# Nanobody mutations at the surface of a Paracoccus DUF1127 protein

The target was a DUF1127 domain-containing protein from Paracoccus, possibly a single domain of it. The site was largely helical and combined hydrophobic and acidic side chains. The binder was a 124-residue nanobody (VHH), numbered sequentially along its chain.

Target sequence: MTVFAQAQNASAATGLRGRLSAAVQRYQENRARNAVYRQTVRELNALTTRDLNDLGISRSMITRLAHEAAWGSSK

Starting binder: QVQLQESGGGLVQAGGSLRLSCAASGRTSNIYAMGWFRQAPGKEREFVATVLALVGKTVYADFVKGRFTLSRDNAKNMVYLQMNSLKPEDTAVYYCGARGRAGLLRSVEEVDYWGQGTQVTVSS

Here is the predicted structure of the unmutated complex.
Amino acid sequence: MTVFAQAQNASAATGLRGRLSAAVQRYQENRARNAVYRQTVRELNALTTRDLNDLGISRSMITRLAHEAAWGSSK
Amino acid sequence: QVQLQESGGGLVQAGGSLRLSCAASGRTSNIYAMGWFRQAPGKEREFVATVLALVGKTVYADFVKGRFTLSRDNAKNMVYLQMNSLKPEDTAVYYCGARGRAGLLRSVEEVDYWGQGTQVTVSS
């Protein structure tokens, strides 16, 4: 193998390892955000109707609020 | 498992402002809601304000009437109570409380963890 080919192979292997590490990190981040989403849905659904009224939350808002808690507001 | 530490109390003249802070440490992932209660001499401890940990929604006691604002800093596990237009009847020990189970925090019975309290004194 030539020196040029070895350098390209080493760079390609380093780049592939970096891309795999980034993919794993993105997967782990998405898992964490989905966990926040599910926990928030569970917590809000566990509130009484009186609690939700005091907070200004209707049950139809719960999925939107949980999504904002997990991924942030679009605004 | 959760420790709460209040700060920011003190002496202030009527009409003045104070900002209370509550720092949570330990197993803070178990906190569903945080809030403030107060106890004046000779009176029962009463609800002031609460916030849900994950969604930032707040509830205030009726006597607050817009004078207090509860906010949170999720990165620091902190809640803040900004108290404006203070009156002598606001004089009390202010306690931070946290709920470690699902549900809103509006009464003393719902609090799982208490801080030590911080004195707020409002002079006329």

All structures and binding effects described here were computed, and none was measured. Each variant was built on and compared with the reference, the best design up to that point.

In the starting model, binder Tyr32 in CDR1 lay against target Glu43. CDR2 residues Leu52, Leu54, Val55, Lys57 and Val59 covered target Gln39, Thr40, Leu44, Asp54, Leu55, Ile57 and Leu65. In CDR3, Leu104 rested on target Asp51 and Leu55, and Arg106 formed salt bridges with target Asp51 and Asp54.

## p.Tyr32Asn/p.Leu104Tyr

This variant was predicted to bind less tightly than the reference. It yielded no reliable pose, so the fate of the contacts made by binder Tyr32 and Leu104 was unknown. Either the smaller polar asparagine or the bulkier tyrosine could have been responsible.

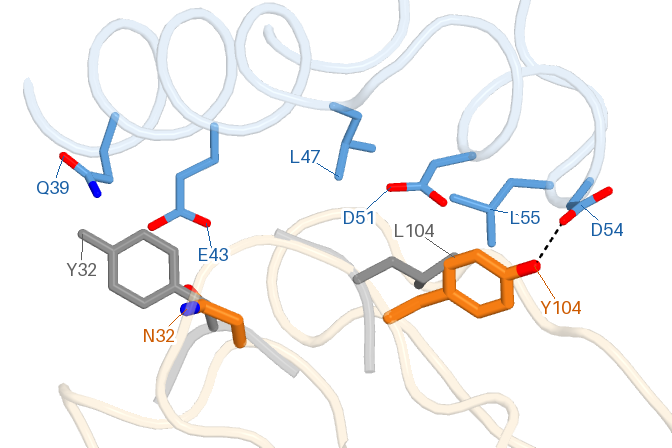
Binder p.Tyr32Asn/p.Leu104Tyr with target Glu43, Asp51 and Leu55; old side chains are gray, new ones orange and target residues blue. Here and below, any dashes link polar atoms that lie close in one sampled model; the text goes by what most predictions agree on, which may be fewer bonds.

## p.Val59Tyr

On its own, p.Val59Tyr improved predicted binding, and the variant became the reference. In CDR2, valine had touched target Asp54 and Leu55, whereas tyrosine packed against Asp54 alone. Binder Leu54 also lost contact with target Gln39. The broad ring may have covered Asp54 better, although the contacts did not explain the gain.

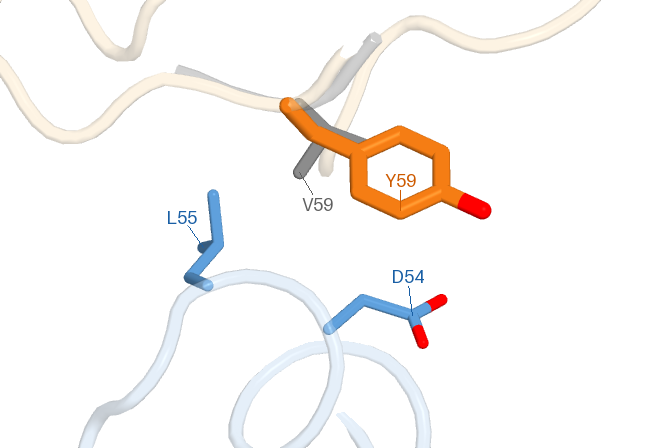
Binder p.Val59Tyr with target Asp54 and Leu55.

## p.Tyr59Val/p.Leu104Tyr

With these mutations, predicted affinity fell, and the complex could not be modelled with confidence. Restoring binder Val59 undid the preceding gain, so the loss could not be assigned to placing tyrosine where Leu104 had met target Asp51 and Leu55.

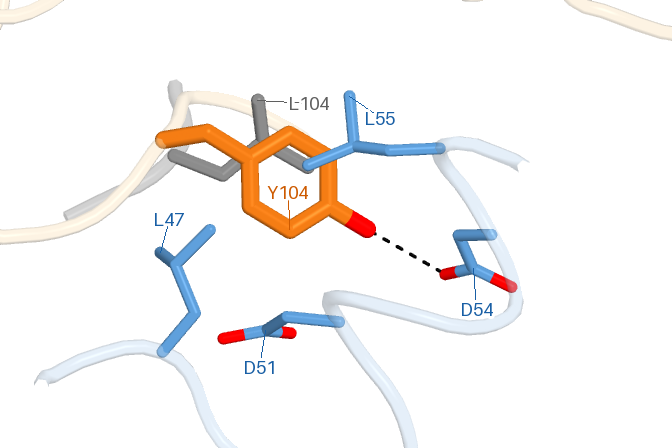
Binder p.Leu104Tyr with target Asp51, Asp54 and Leu55.

## p.Tyr32Phe/p.Leu52Glu

Against the reference, this variant ranked far lower for predicted binding and had no dependable pose. Binder position 32 lost only a hydroxyl, while position 52 acquired a charge where leucine had packed against target Leu55. Burying a carboxylate near target Glu43 was a plausible but unseparated cause.

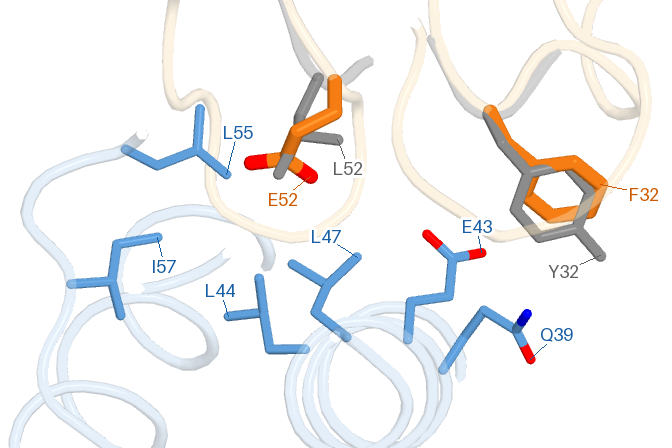
Binder p.Tyr32Phe/p.Leu52Glu, laid onto the earlier design's pose, with target Glu43, Leu44 and Leu55.

## p.Leu54Gly/p.Thr58Pro

Carrying these CDR2 mutations, the binder was severely impaired in predicted binding, and its placement was uncertain. Glycine removed the side chain that had rested on target Thr40. Proline replaced a threonine that only grazed target Asp54 and Leu55. Either could have disturbed the loop, by loosening or constraining its backbone.

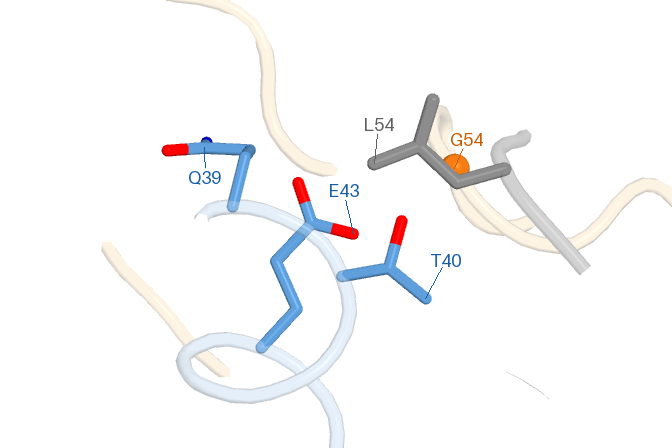
Binder p.Leu54Gly with target Gln39, Thr40 and Glu43.

## p.Tyr59Trp/p.Leu104Thr

The complex with this variant was predicted to be much weaker, and no trustworthy pose emerged. Tryptophan enlarged the binder ring beside target Asp54, while threonine shortened the side chain that had reached target Asp51 and Leu55. Crowding, lost hydrophobic contact or both may have contributed.

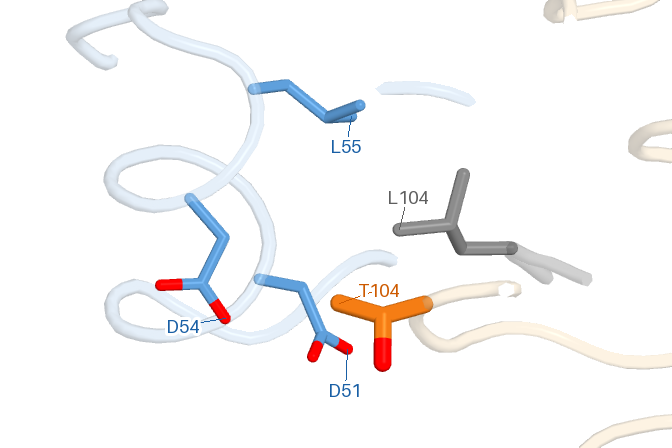
Binder p.Leu104Thr with target Asp51, Asp54 and Leu55.

## p.Arg106Asn

Taken alone, p.Arg106Asn greatly weakened predicted binding and left the pose unresolved. Binder Arg106 had paired with target Asp51 and Asp54. Asparagine is shorter and neutral and cannot form salt bridges, which suggested that this charge pairing anchored CDR3.

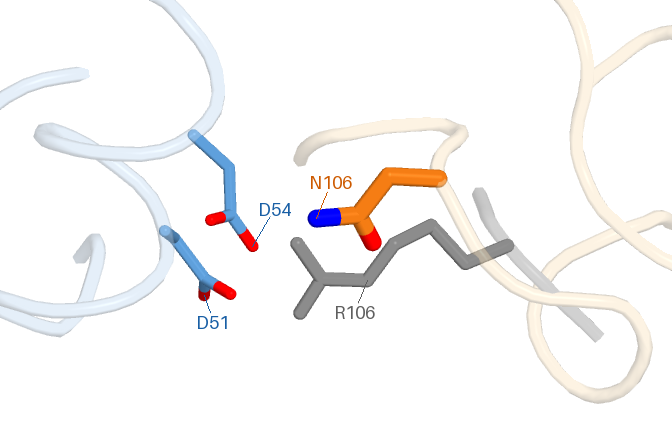
Binder p.Arg106Asn with target Asp51 and Asp54.

## p.Leu52Val

When the binder carried p.Leu52Val, its predicted affinity dropped, and no convincing pose was obtained. Valine kept the hydrophobic character of this CDR2 position but, being a carbon shorter, may have failed to reach target Leu55 as leucine had.

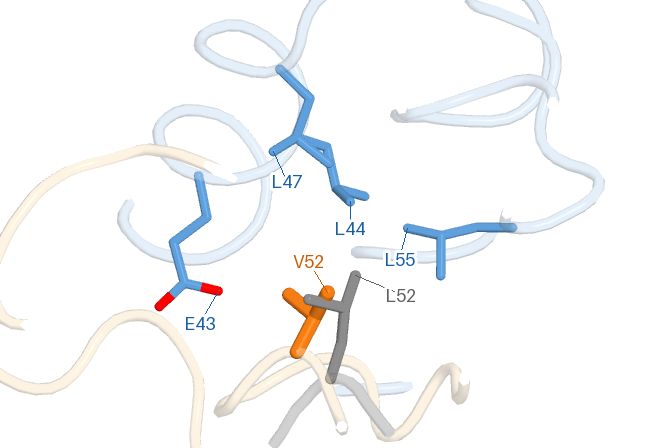
Binder p.Leu52Val with target Glu43, Leu44 and Leu55.

## p.Tyr32Lys/p.Leu52Ile

This variant ranked about level with the reference in predicted binding and was not retained. Binder Ile52 preserved the packing on target Leu55, consistent with a need for leucine-sized bulk. Lys32 kept tyrosine's contact with target Glu43 and added a salt bridge, and binder Leu54 also reached Glu43. These additions brought no net benefit.

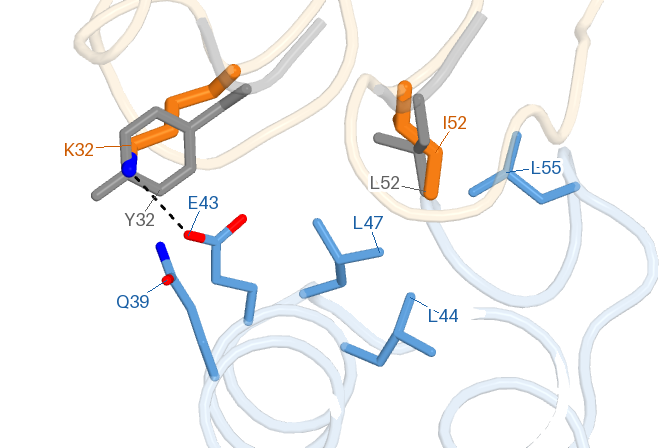
Binder p.Tyr32Lys/p.Leu52Ile with target Glu43, Leu44 and Leu55.

## p.Val55Ser/p.Gly103Lys

With this pair, the binder was far poorer in predicted binding and lacked a well-defined pose. Serine put a hydroxyl where binder Val55 had packed against target Leu44. Lysine added a long, charged side chain to CDR3, where glycine had just brushed target Leu47. Either might have suited these leucines poorly.

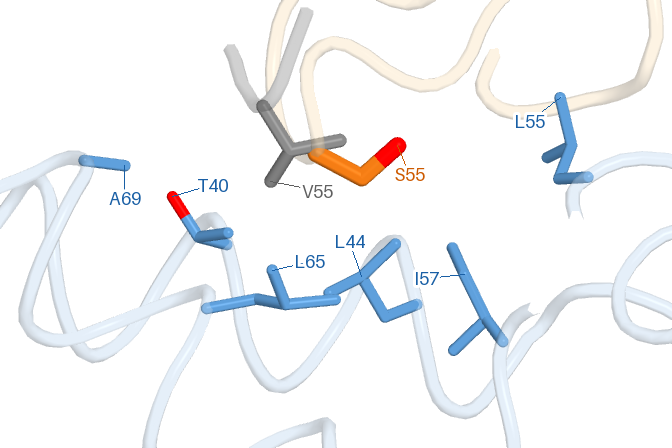
Binder p.Val55Ser, laid onto the earlier design's pose, with target Leu44, Ile57 and Leu65.

## p.Tyr32Leu/p.Leu54Tyr

This variant was predicted to bind about as tightly as the reference, which stayed in place. Binder Leu32 packed on target Glu43 as tyrosine had. Tyr54 kept leucine's contact with target Thr40 and extended to Gln39, so this position apparently had room for a ring.

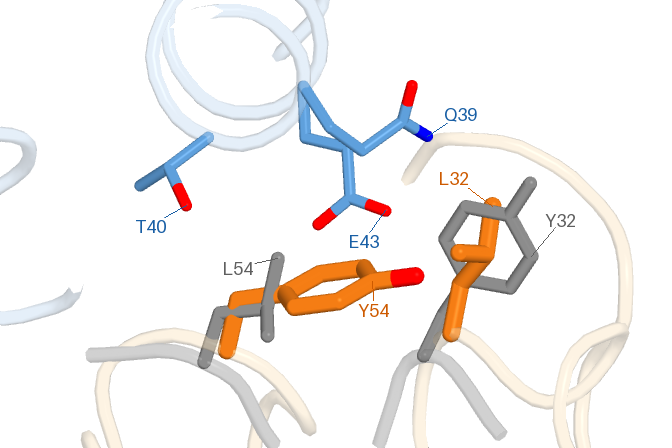
Binder p.Tyr32Leu/p.Leu54Tyr with target Gln39, Thr40 and Glu43.

## p.Tyr32Ser/p.Ala102Pro

Taken together, these mutations strengthened predicted binding, and both were carried forward. Binder Ser32 scarcely reached target Glu43, on which tyrosine had packed, and Leu54 regained contact with target Gln39. Neither alanine nor proline at position 102 touched the target steadily. Proline may have stiffened CDR3, or serine relieved crowding, but their contributions were not separated.

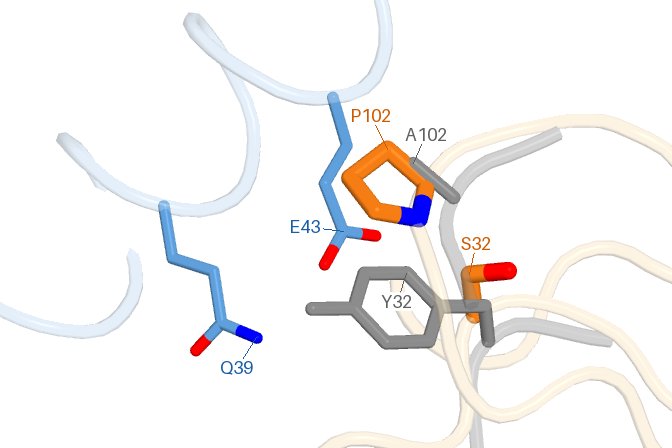
Binder p.Tyr32Ser/p.Ala102Pro with target Gln39 and Glu43.

## p.Leu54Ser

With p.Leu54Ser, predicted affinity declined. Binder Leu54 had packed against target Gln39 and Thr40, whereas serine only skimmed Thr40, Glu43 and Ala69. Binder Leu52 also lost its hold on target Leu55. In this background, serine apparently gave up packing without gaining a firm polar contact.

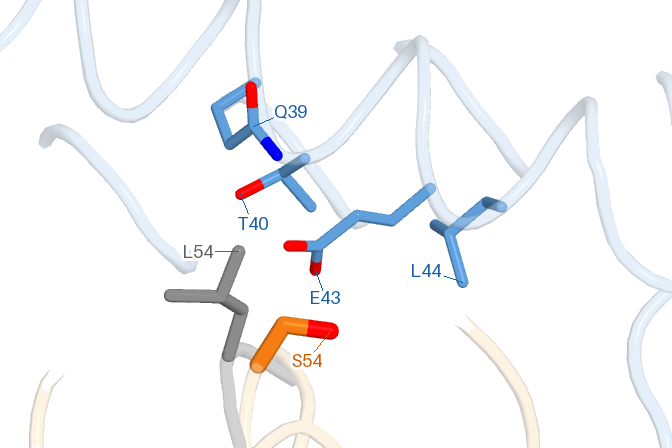
Binder p.Leu54Ser with target Gln39, Thr40 and Glu43.

## p.Leu54Phe/p.Arg106Phe

Compared with the reference, this variant ranked much lower for predicted binding and could not be placed reliably. Phe54 put a ring beside target Gln39 and Thr40, where tyrosine had been tolerated. Losing binder Arg106 removed a like charge near target Arg50, but also the salt bridges to Asp51 and Asp54. Given the p.Arg106Asn result, this was the likelier cause.

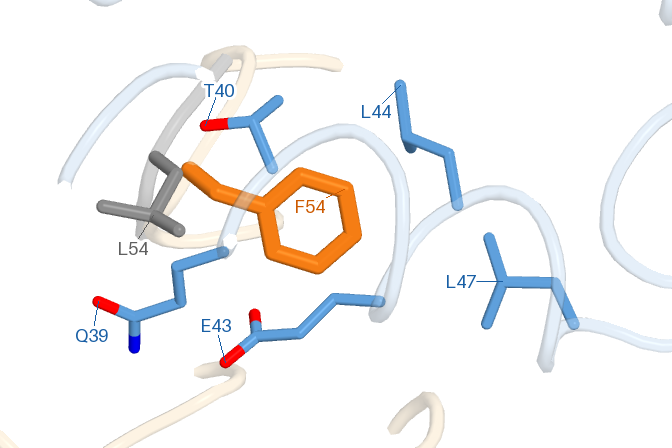
Binder p.Leu54Phe, laid onto the earlier design's pose, with target Gln39, Thr40 and Glu43.

## p.Ser29Asp/p.Lys57Ser

Carrying these mutations, the binder was essentially unchanged in predicted binding, and neither was kept. In CDR1, a glancing contact from Ser29 to target Gln39 became a backbone hydrogen bond with Asp29. Binder Lys57 had lain along target Leu55, Ile57 and Leu65, while serine only grazed the first two. The effects may have cancelled, or both may have been small.

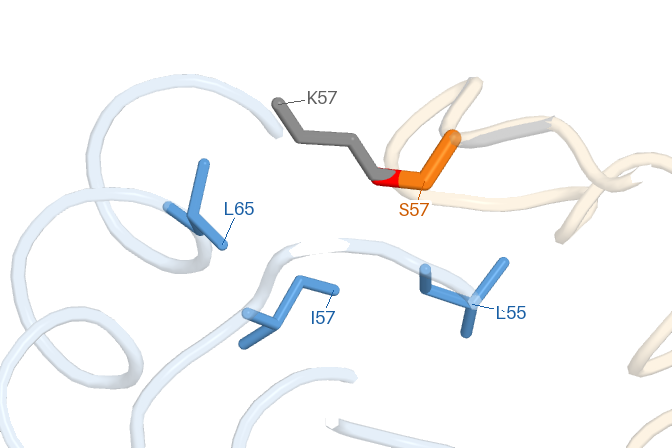
Binder p.Lys57Ser with target Leu55, Ile57 and Leu65.

## p.Leu54Val/p.Leu104Gln

This complex was predicted to be far weaker than that of the reference, with no credible pose. Valine shortened the binder side chain on target Gln39 and Thr40, and glutamine placed a polar amide where Leu104 had met target Asp51 and Leu55. Both could have reduced packing.

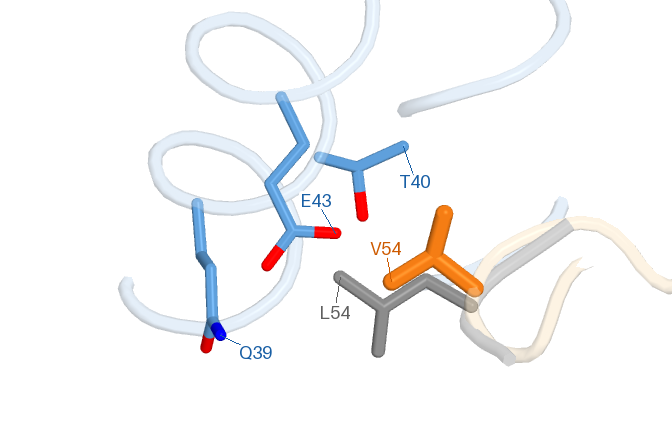
Binder p.Leu54Val with target Gln39, Thr40 and Glu43.

## p.Ala53Leu/p.Leu54Ser

In combination, these mutations improved predicted binding, and the variant became the reference. Binder Ser54 exchanged leucine's packing on target Gln39 and Thr40 for a hydrogen bond to Glu43, and Val55 gained contact with target Leu65. Because p.Leu54Ser alone had been unfavorable on the same reference, the difference lay with p.Ala53Leu. Position 53 made no steady target contact before or after, so leucine probably acted indirectly, perhaps by shaping CDR2.

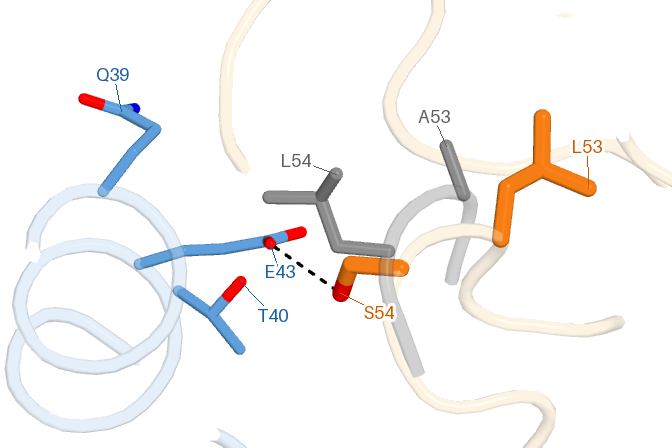
Binder p.Ala53Leu/p.Leu54Ser with target Gln39, Thr40 and Glu43.

## p.Val55Ile

With p.Val55Ile, predicted affinity held roughly steady, and valine was retained. Binder Ile55 packed against target Leu44 and Leu65 as valine had, while Lys57 lost contact with Leu65. The extra carbon may simply have redistributed packing on this hydrophobic patch.

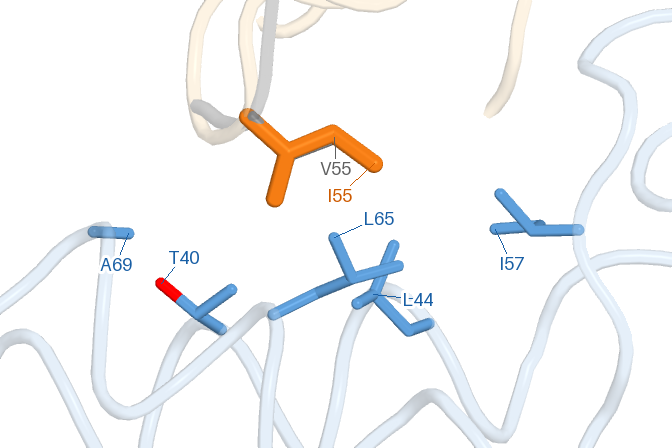
Binder p.Val55Ile with target Leu44, Ile57 and Leu65.

## p.Ala33Ser/p.Val55Ile

This variant ranked about equally with the reference for predicted binding and was not adopted. Binder Ile55 again met target Leu44 and Leu65, and Lys57 again lost Leu65. Position 33 in CDR1 had no steady target contact as alanine or serine, and its added hydroxyl made no evident difference.

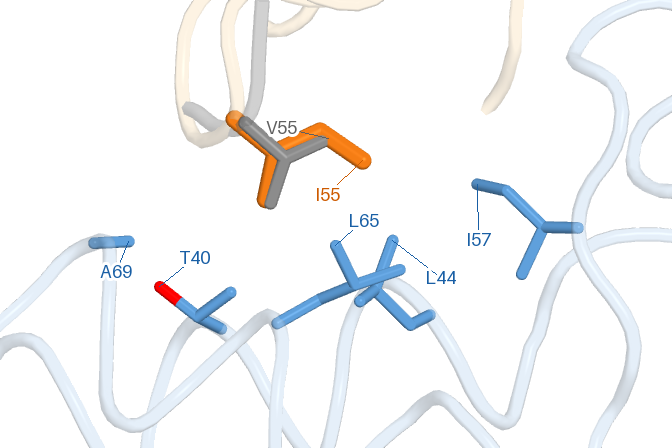
Binder p.Val55Ile with target Leu44, Ile57 and Leu65.

## The best design and the target's preferences

The best design carried p.Tyr32Ser/p.Ala53Leu/p.Leu54Ser/p.Val59Tyr/p.Ala102Pro. It was predicted to bind far better than the starting binder, and its interface was modelled with moderate confidence.

Final binder: QVQLQESGGGLVQAGGSLRLSCAASGRTSNISAMGWFRQAPGKEREFVATVLLSVGKTYYADFVKGRFTLSRDNAKNMVYLQMNSLKPEDTAVYYCGARGRPGLLRSVEEVDYWGQGTQVTVSS

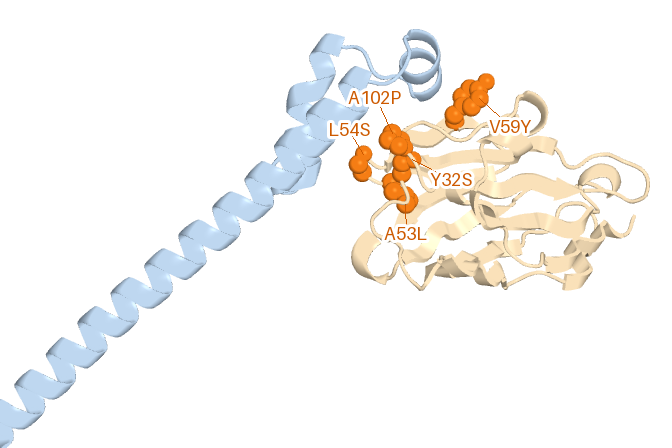
The whole final complex, with the target pale blue, the binder pale orange and side chains that differ from the start as orange spheres.

The predictions favored an interface carried by CDR2 and CDR3, combining aliphatic packing with contacts to the target's acidic residues. Binder Arg106 paired with target Asp51 and Asp54 despite nearby Arg50, and tyrosine was preferred to valine at binder position 59, against Asp54. Leucine-sized side chains suited binder positions 52 and 104, on target Leu55, although position 104 was only changed alongside other mutations. Valine or isoleucine suited position 55, on target Leu44 and Leu65. Binder Lys57 lay across the same hydrophobic surface but could be replaced when Asp29 was present.

Near target Glu43, the predictions favored binder Ser54 when accompanied by Leu53. Position 32 accepted varied side chains, with Ser32 and Pro102 favored as a pair. The clearest changes to avoid were removing the charge at binder position 106, shortening Leu52 and introducing Ser54 without Leu53. On weaker evidence from paired mutations, the predictions also disfavored polar or charged side chains at positions 52, 55, 103 and 104, and proline at position 58.